The starting design was a 121-residue nanobody (VHH) modelled against a largely helical, arginine-rich surface of an HTH deoR-type domain-containing protein. All structures and effects on binding described here were computed, not measured.

Target sequence: MNENTPDAPTSAIERRDQLLQAMRQDGGAWDWVRARASYVVEPDPRTVRRDLEQLRKSGAIYRDRETGKYQAG

Starting nanobody: EVQLVESGGGVVQPGGSLRLSCAASGFTFSSYDMSWVRQAPGKGPEWVSWIEYNGDYTFYADSVKGRFTISRDNSKNTLYLQMNSLRPEDTALYYCARDDYSSDDGDFDYSSQGTLVTVSS

Here is the predicted structure of the unmutated complex.
Amino acid sequence: MNENTPDAPTSAIERRDQLLQAMRQDGGAWDWVRARASYVVEPDPRTVRRDLEQLRKSGAIYRDRETGKYQAG
Amino acid sequence: EVQLVESGGGVVQPGGSLRLSCAASGFTFSSYDMSWVRQAPGKGPEWVSWIEYNGDYTFYADSVKGRFTISRDNSKNTLYLQMNSLRPEDTALYYCARDDYSSDDGDFDYSSQGTLVTVSS
């Protein structure tokens, strides 16, 4: 995921958009570990979990309650 | 009512060890990631360590890696912080915190009152 790597995000909104685009492009199920690996600058786990939860609250992704993993809808 | 009650603070010499405990009640402890946070006198809060709800992953601030170990016992609703090789700069009020990630600002939704750890001779 490094070809034409985007610039480091300057806001939480931009950071979450980058995560969402990675999830849409790559598909599949995402835990926080996979999500963290997709960031331009890997943040602490709390930031990753917060980004995923905010995207879920907005309706952009959903969480499978059985596995706890996220998917782009 | 959500309650987080920590214990185990005190005065210790440099190089010494302490183990902090945080007893949780009023919620399903095993469903929540937990953190330890510290605040030195006159300073802002500093995140110290984090543990996933099931204990599978842990994470540490660089300043404590290799010296501190976070753990949890979900059957006892208790969070722990083992602190080894303590240094004077570890002196702070330590508190445990529950995180539901609901705050866009990164605030914890519940925190304990804190227990003082003083590292000095």

Residues are numbered sequentially along each chain, with no antibody numbering scheme. The binder's Trp50, Glu52, Tyr57 and Phe59 covered a patch around target Trp32, Val33 and Pro45. Binder Asp33, Asp99 and Asp104 formed salt bridges with target Arg49, Arg46 and Arg16, respectively. In the binder's CDR3 loop, Tyr101 lay against target Arg46, Arg49 and Arg50, while binder Gly106 and Phe108 also met Arg46. Each mutant was made from the working design, the best binder up to that point.

Binder Tyr53, which had no consistent contact with the target, was mutated to Trp. The change was predicted to be neutral and was not kept. The larger ring only grazed target Arg49, probably too lightly to matter.

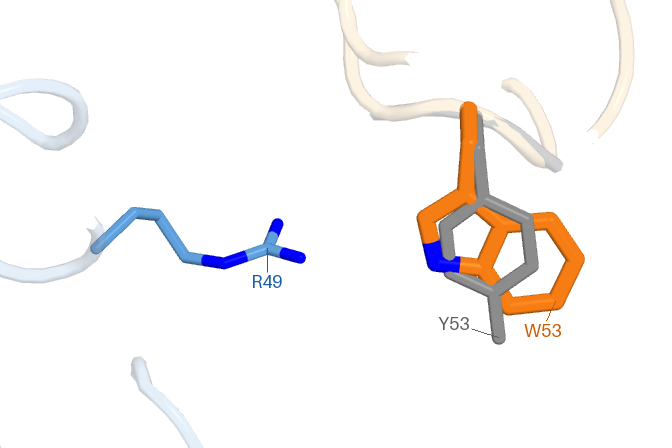
Tyr53 to Trp beside target Arg49, with the old side chain in gray, the new one in orange and target residues in blue. Only one of the repeated predictions is pictured each time, with dashes for its possible hydrogen bonds; the description keeps to bonds found in a majority of the models.

Gly106 to Trp replaced a binder residue that made a backbone hydrogen bond with target Arg46. Computed binding went down, and the mutant could not be placed reliably on the target. A bulky, rigid ring may have been hard to accommodate in this part of the loop.

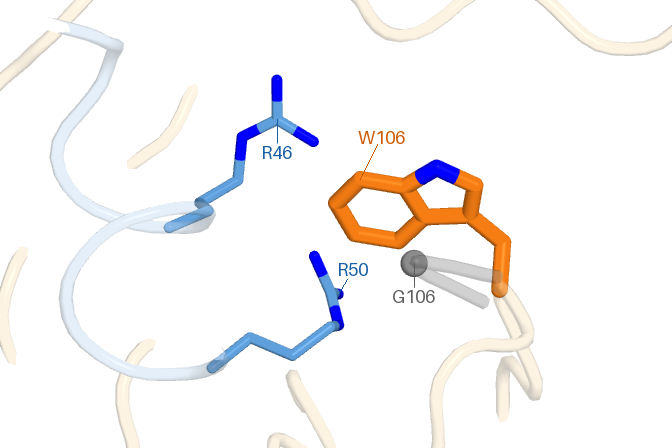
Gly106 to Trp, with target Arg46 and Arg50.

Binder Asp107, in marginal contact with target Arg46, was lengthened to Glu. Predicted affinity rose, and this mutant became the working design. Glu107 still only brushed Arg46, but binder Trp47 now rested against target Asp44. The benefit may have come from a small adjustment in how the binder sat, since the mutated residue's own contacts did not explain it.

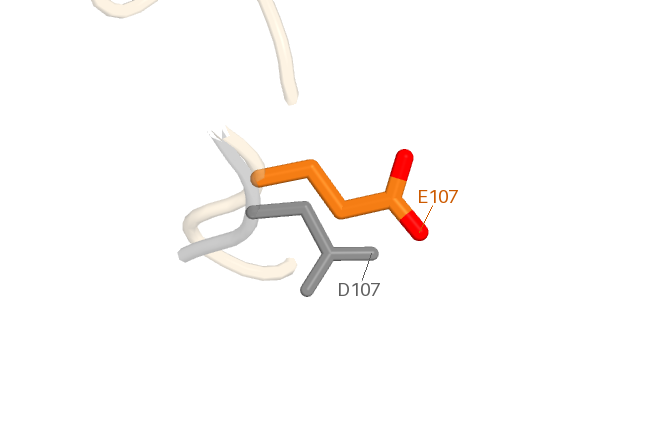
Asp107 to Glu, with no target residue near enough to draw.

Asp104 to Tyr put an aromatic ring where the binder had a salt bridge with target Arg16. The mutation was predicted to be strongly deleterious, and no dependable binding pose emerged. Tyrosine is uncharged as well as larger, so the loss of the charge pair was a likely cause.

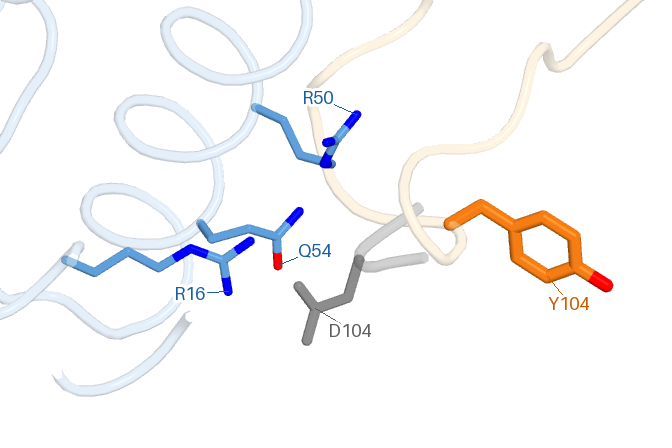
Asp104 to Tyr, overlaid on the earlier design's pose, with target Arg16, Arg50 and Gln54.

Binder Asp100, which only skimmed target Glu53, was changed to Leu. Computed binding dropped sharply, leaving the binder's placement uncertain. So faint a contact did not account for the loss; the aspartate may instead have helped to hold CDR3 in shape.

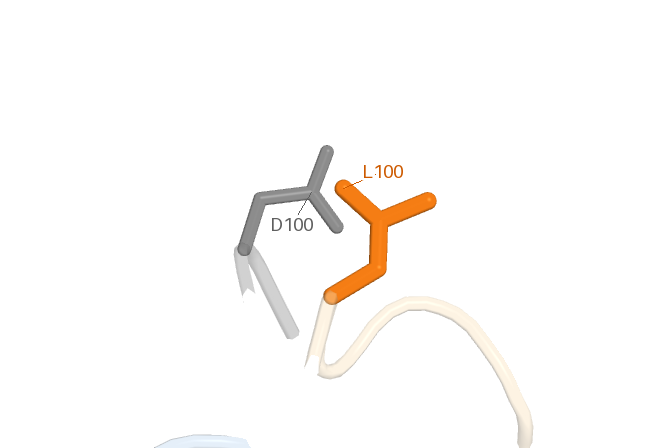
Asp100 to Leu, with no target residue within drawing range.

Ser103 to Asp added a negative charge at a binder position that lightly touched target Arg50 and Gln54. It was predicted to diminish binding. Asp103 made a backbone hydrogen bond with Arg50, and binder Glu52 came against target Arg49, but binder Trp47 parted from target Asp44. The trade was apparently unfavorable, and the added charge formed no salt bridge despite the basic surroundings.

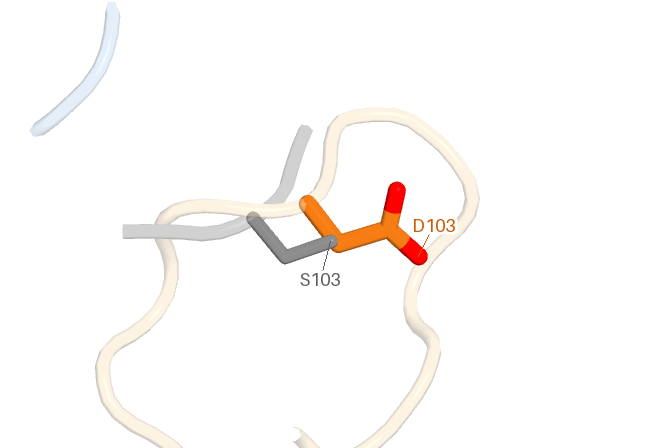
Ser103 to Asp, with no target residue close enough to show.

Binder Phe108, whose ring lay against target Arg46, was replaced with Asp. Predicted affinity fell steeply, and the model found no convincing pose. Although an acid can pair with arginine, the short aspartate probably could not replace the ring's broad packing surface or any support it gave the loop.

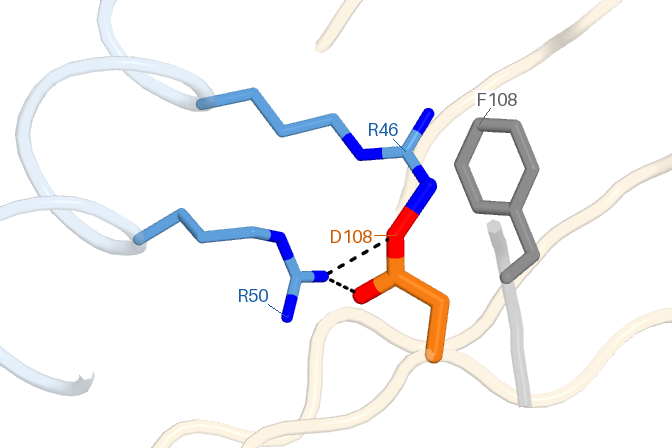
Phe108 to Asp, with target Arg46 and Arg50.

Binder Gly106, with its backbone hydrogen bond to target Arg46, was this time mutated to Arg. The mutation was predicted to boost binding and joined Glu107 in the working design. Arg106 itself only grazed target Arg50, but the contacts around it changed. Binder Asp100 and Ser103 gained backbone hydrogen bonds with Arg50, and binder Glu107 took over from Asp99 as the salt-bridge partner of Arg46. Binder Phe108 left Arg46, and binder Trp47 left target Asp44. The long, flexible arginine seemed to favor a better loop arrangement in a way that tryptophan had not.

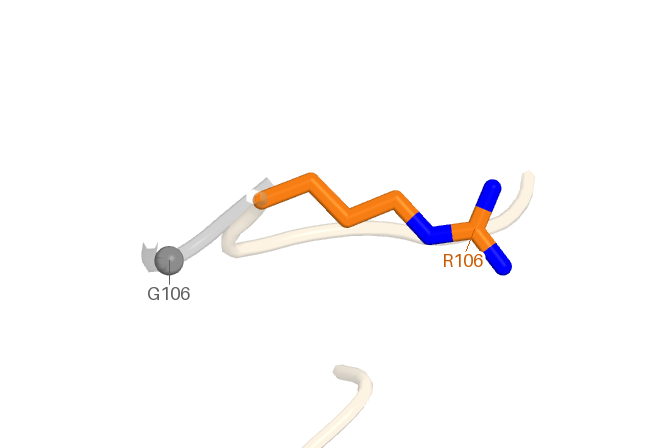
Gly106 to Arg, with the old binder overlaid on the new pose and no target residue near enough to draw.

Tyr57 to Asn shortened a binder side chain that rested on target Trp32 and Val33. Computed binding declined. Asn57 still reached Trp32 but no longer met Val33, suggesting that a small polar group covered this hydrophobic patch less well than the ring.

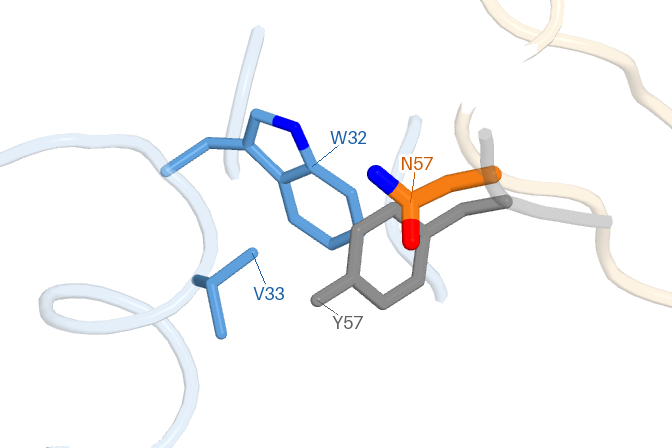
Tyr57 to Asn, with target Trp32 and Val33.

Binder Trp50, nestled against target Trp32, Pro45 and Arg46, was mutated to Glu. The predicted loss of affinity was large, and the complex had no well-defined pose. Whatever attraction glutamate offered Arg46 probably could not make up for the wide nonpolar face of the indole.

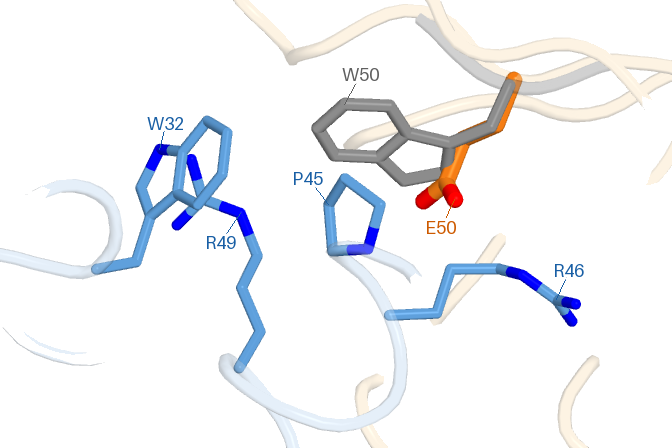
Trp50 to Glu, overlaid on the earlier design's pose, with target Trp32, Pro45, Arg46 and Arg49.

Tyr57 to Leu exchanged the binder's ring over target Trp32 and Val33 for a branched aliphatic group. This was predicted to be highly deleterious, and no reliable pose was obtained. Together with the Asn mutant, it suggested that tyrosine's reach and flat shape mattered more than hydrophobicity alone.

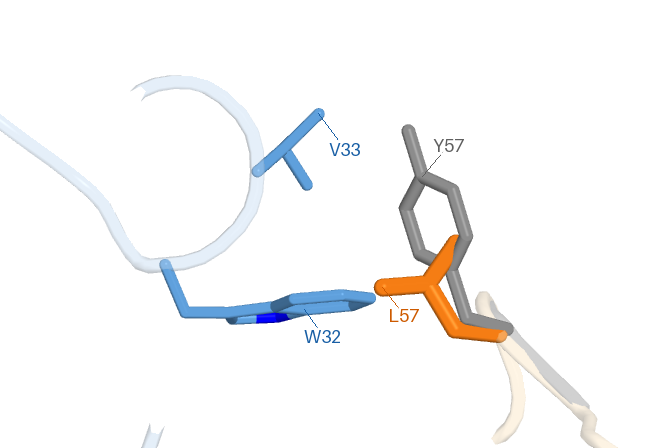
Tyr57 to Leu, superimposed on the earlier design's pose, with target Trp32 and Val33.

Binder Glu52 was changed to Val. The glutamate had lain against target Trp32 and hydrogen-bonded to it, and by this stage it also formed a salt bridge with target Arg49. Computed binding went up, and Val52 was carried forward with Arg106 and Glu107. Valine gave up the polar interactions but stayed against Trp32. A compact nonpolar group may have suited that ring better, since burying a carboxylate carries a cost in lost hydration that its polar bonds do not always repay.

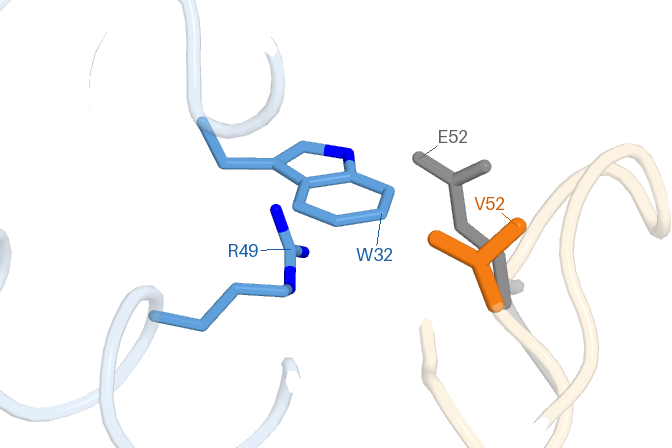
Glu52 to Val, with target Trp32 and Arg49.

Ser35 to Phe enlarged a binder residue that had only a glancing contact with target Arg46. Predicted affinity fell a long way, and the binder could not be positioned with confidence. This position usually has little room in a nanobody, so the ring may have crowded neighboring interface residues.

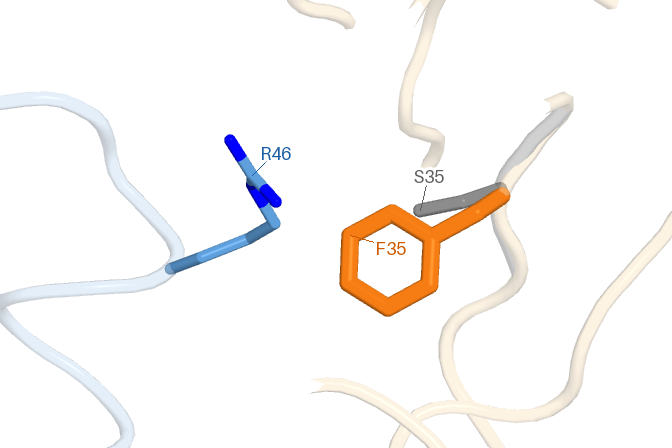
Ser35 to Phe, overlaid on the earlier design's pose, with target Arg46.

Tyr101 to Phe removed the hydroxyl from a binder residue that lay across target Arg46, Arg49, Arg50 and Glu53 and made a backbone hydrogen bond with target Gln54. The mutation was predicted to be deleterious. Phe101 kept all those contacts, and binder Asp104 newly touched Gln54, so the contacts offered no clear explanation. The hydroxyl may simply have suited such charged surroundings.

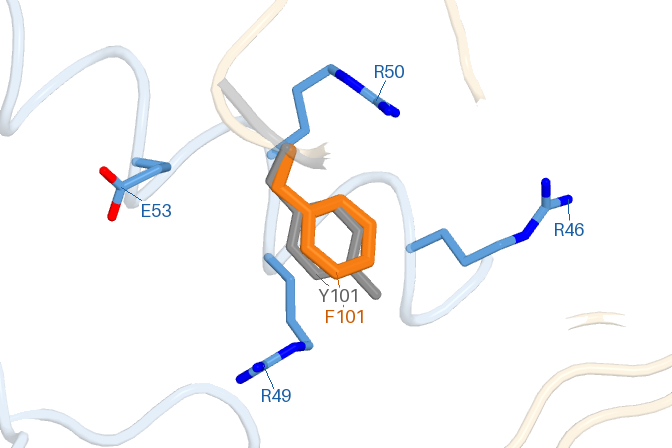
Tyr101 to Phe, with target Arg46, Arg49, Arg50 and Glu53.

Binder Arg106, in light contact with target Arg50, was mutated to Trp. Computed binding went down sharply, with no trustworthy pose. Tryptophan had now been disfavored here in two backgrounds, and this time it presumably also cost the loop arrangement that came with arginine.

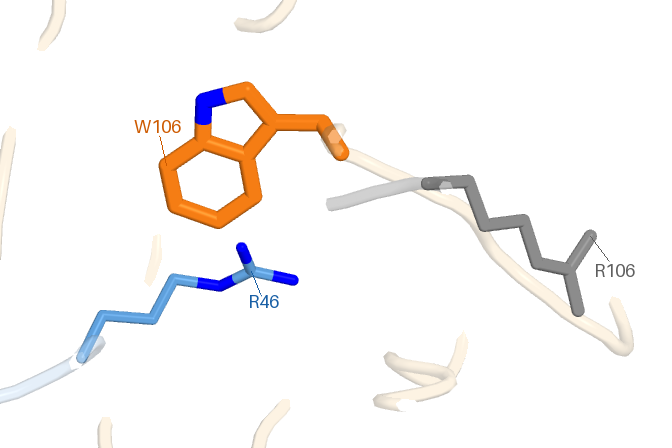
Arg106 to Trp, with target Arg46.

Ser31 to Lys placed a positive charge at a binder position with no lasting target contact. Predicted affinity was essentially unchanged, and the working design kept its serine. The lysine did not engage the target either, consistent with a position outside the interface.

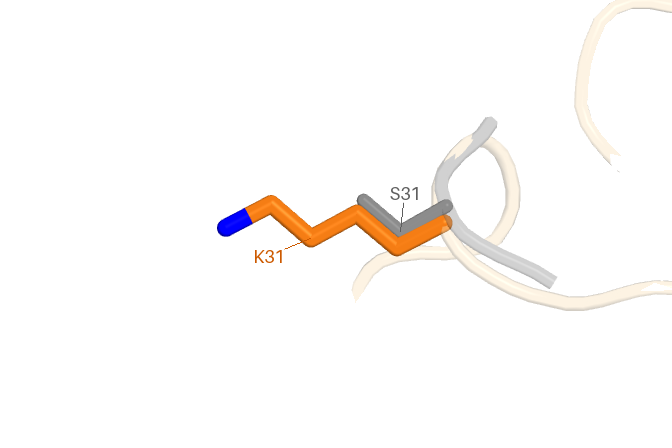
Ser31 to Lys, with no target residue close enough to show.

Binder Ser35, which just reached target Arg46, was trimmed to Gly. This was predicted to diminish binding greatly. Gly35 made no stable target contact, and binder Trp50 and Val52 traded target Trp32 for target Arg49. Binder Phe59 lost target Asp44, while binder Asp99 regained its salt bridge with Arg46. With both Phe and Gly disfavored, serine appeared to have the size needed to keep its neighbors in position over Trp32.

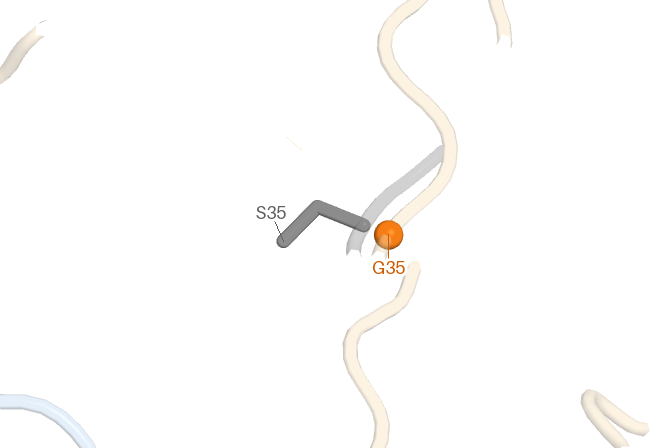
Ser35 to Gly, with the old binder overlaid on the new pose and no target residue within drawing range.

Arg106 to Gly restored the binder's original residue, removing a side chain at a position that only brushed target Arg50. Predicted affinity fell markedly. Target Arg46 recovered its backbone hydrogen bond with binder Gly106 and its contacts with binder Asp99 and Phe108, but lost binder Trp47. Binder Val52 also left target Trp32, and binder Asp100 lost its backbone hydrogen bond with Arg50. The reversal supported the idea that Arg106 acted by organizing other contacts.

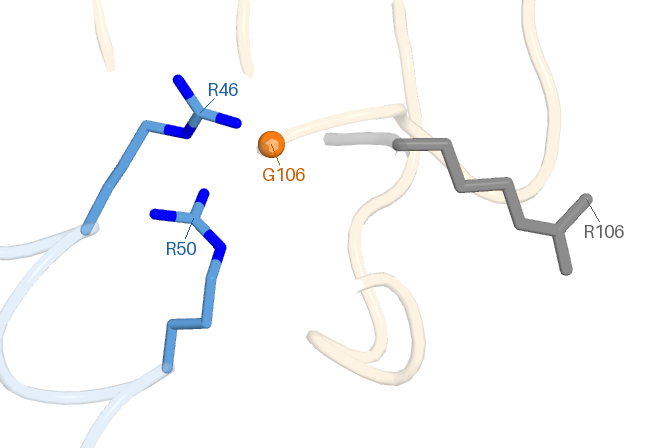
Arg106 to Gly, with the old binder superimposed on the new pose, alongside target Arg46 and Arg50.

The best design overall carried Glu52 to Val, Gly106 to Arg and Asp107 to Glu. Its predicted binding was far better than that of the starting nanobody, and its interface was modelled with moderate confidence.

Final nanobody: EVQLVESGGGVVQPGGSLRLSCAASGFTFSSYDMSWVRQAPGKGPEWVSWIVYNGDYTFYADSVKGRFTISRDNSKNTLYLQMNSLRPEDTALYYCARDDYSSDDREFDYSSQGTLVTVSS

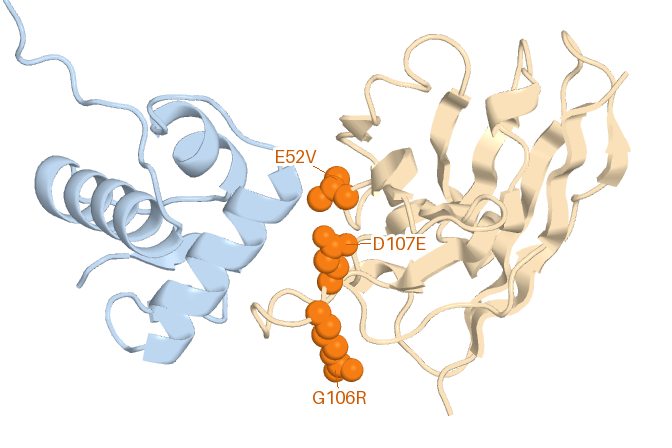
The final complex, with the target in pale blue, the binder in pale orange and side chains that differ from the start as orange spheres.

The predictions favored a binder that covered the target's Trp32, Val33 and Pro45 patch with aromatic and nonpolar side chains. Binder Trp50 and Tyr57 supplied broad rings, with a compact Val at position 52; Phe59 also contributed contacts but was never varied. Over the target's arginines, the preferred binder had Tyr101, hydroxyl included, and well-placed acids: Asp104 for target Arg16, Glu107 for target Arg46 and the untested Asp33 for target Arg49. Backbone hydrogen bonds tied binder residues 100 to 103 to target Arg50, Gln54 and Lys57.

The predictions also favored keeping binder Ser35, Asp100, Arg106 and Phe108, whose side chains probably supported the interface indirectly. They argued against tryptophan or glycine at 106, against resizing position 35, against replacing the CDR3 acids at 100 and 104 with bulky uncharged residues, and against swapping interface rings for smaller side chains. Negative charge alone was not enough on this basic surface: new acids at binder positions 50, 103 and 108 all lowered computed binding.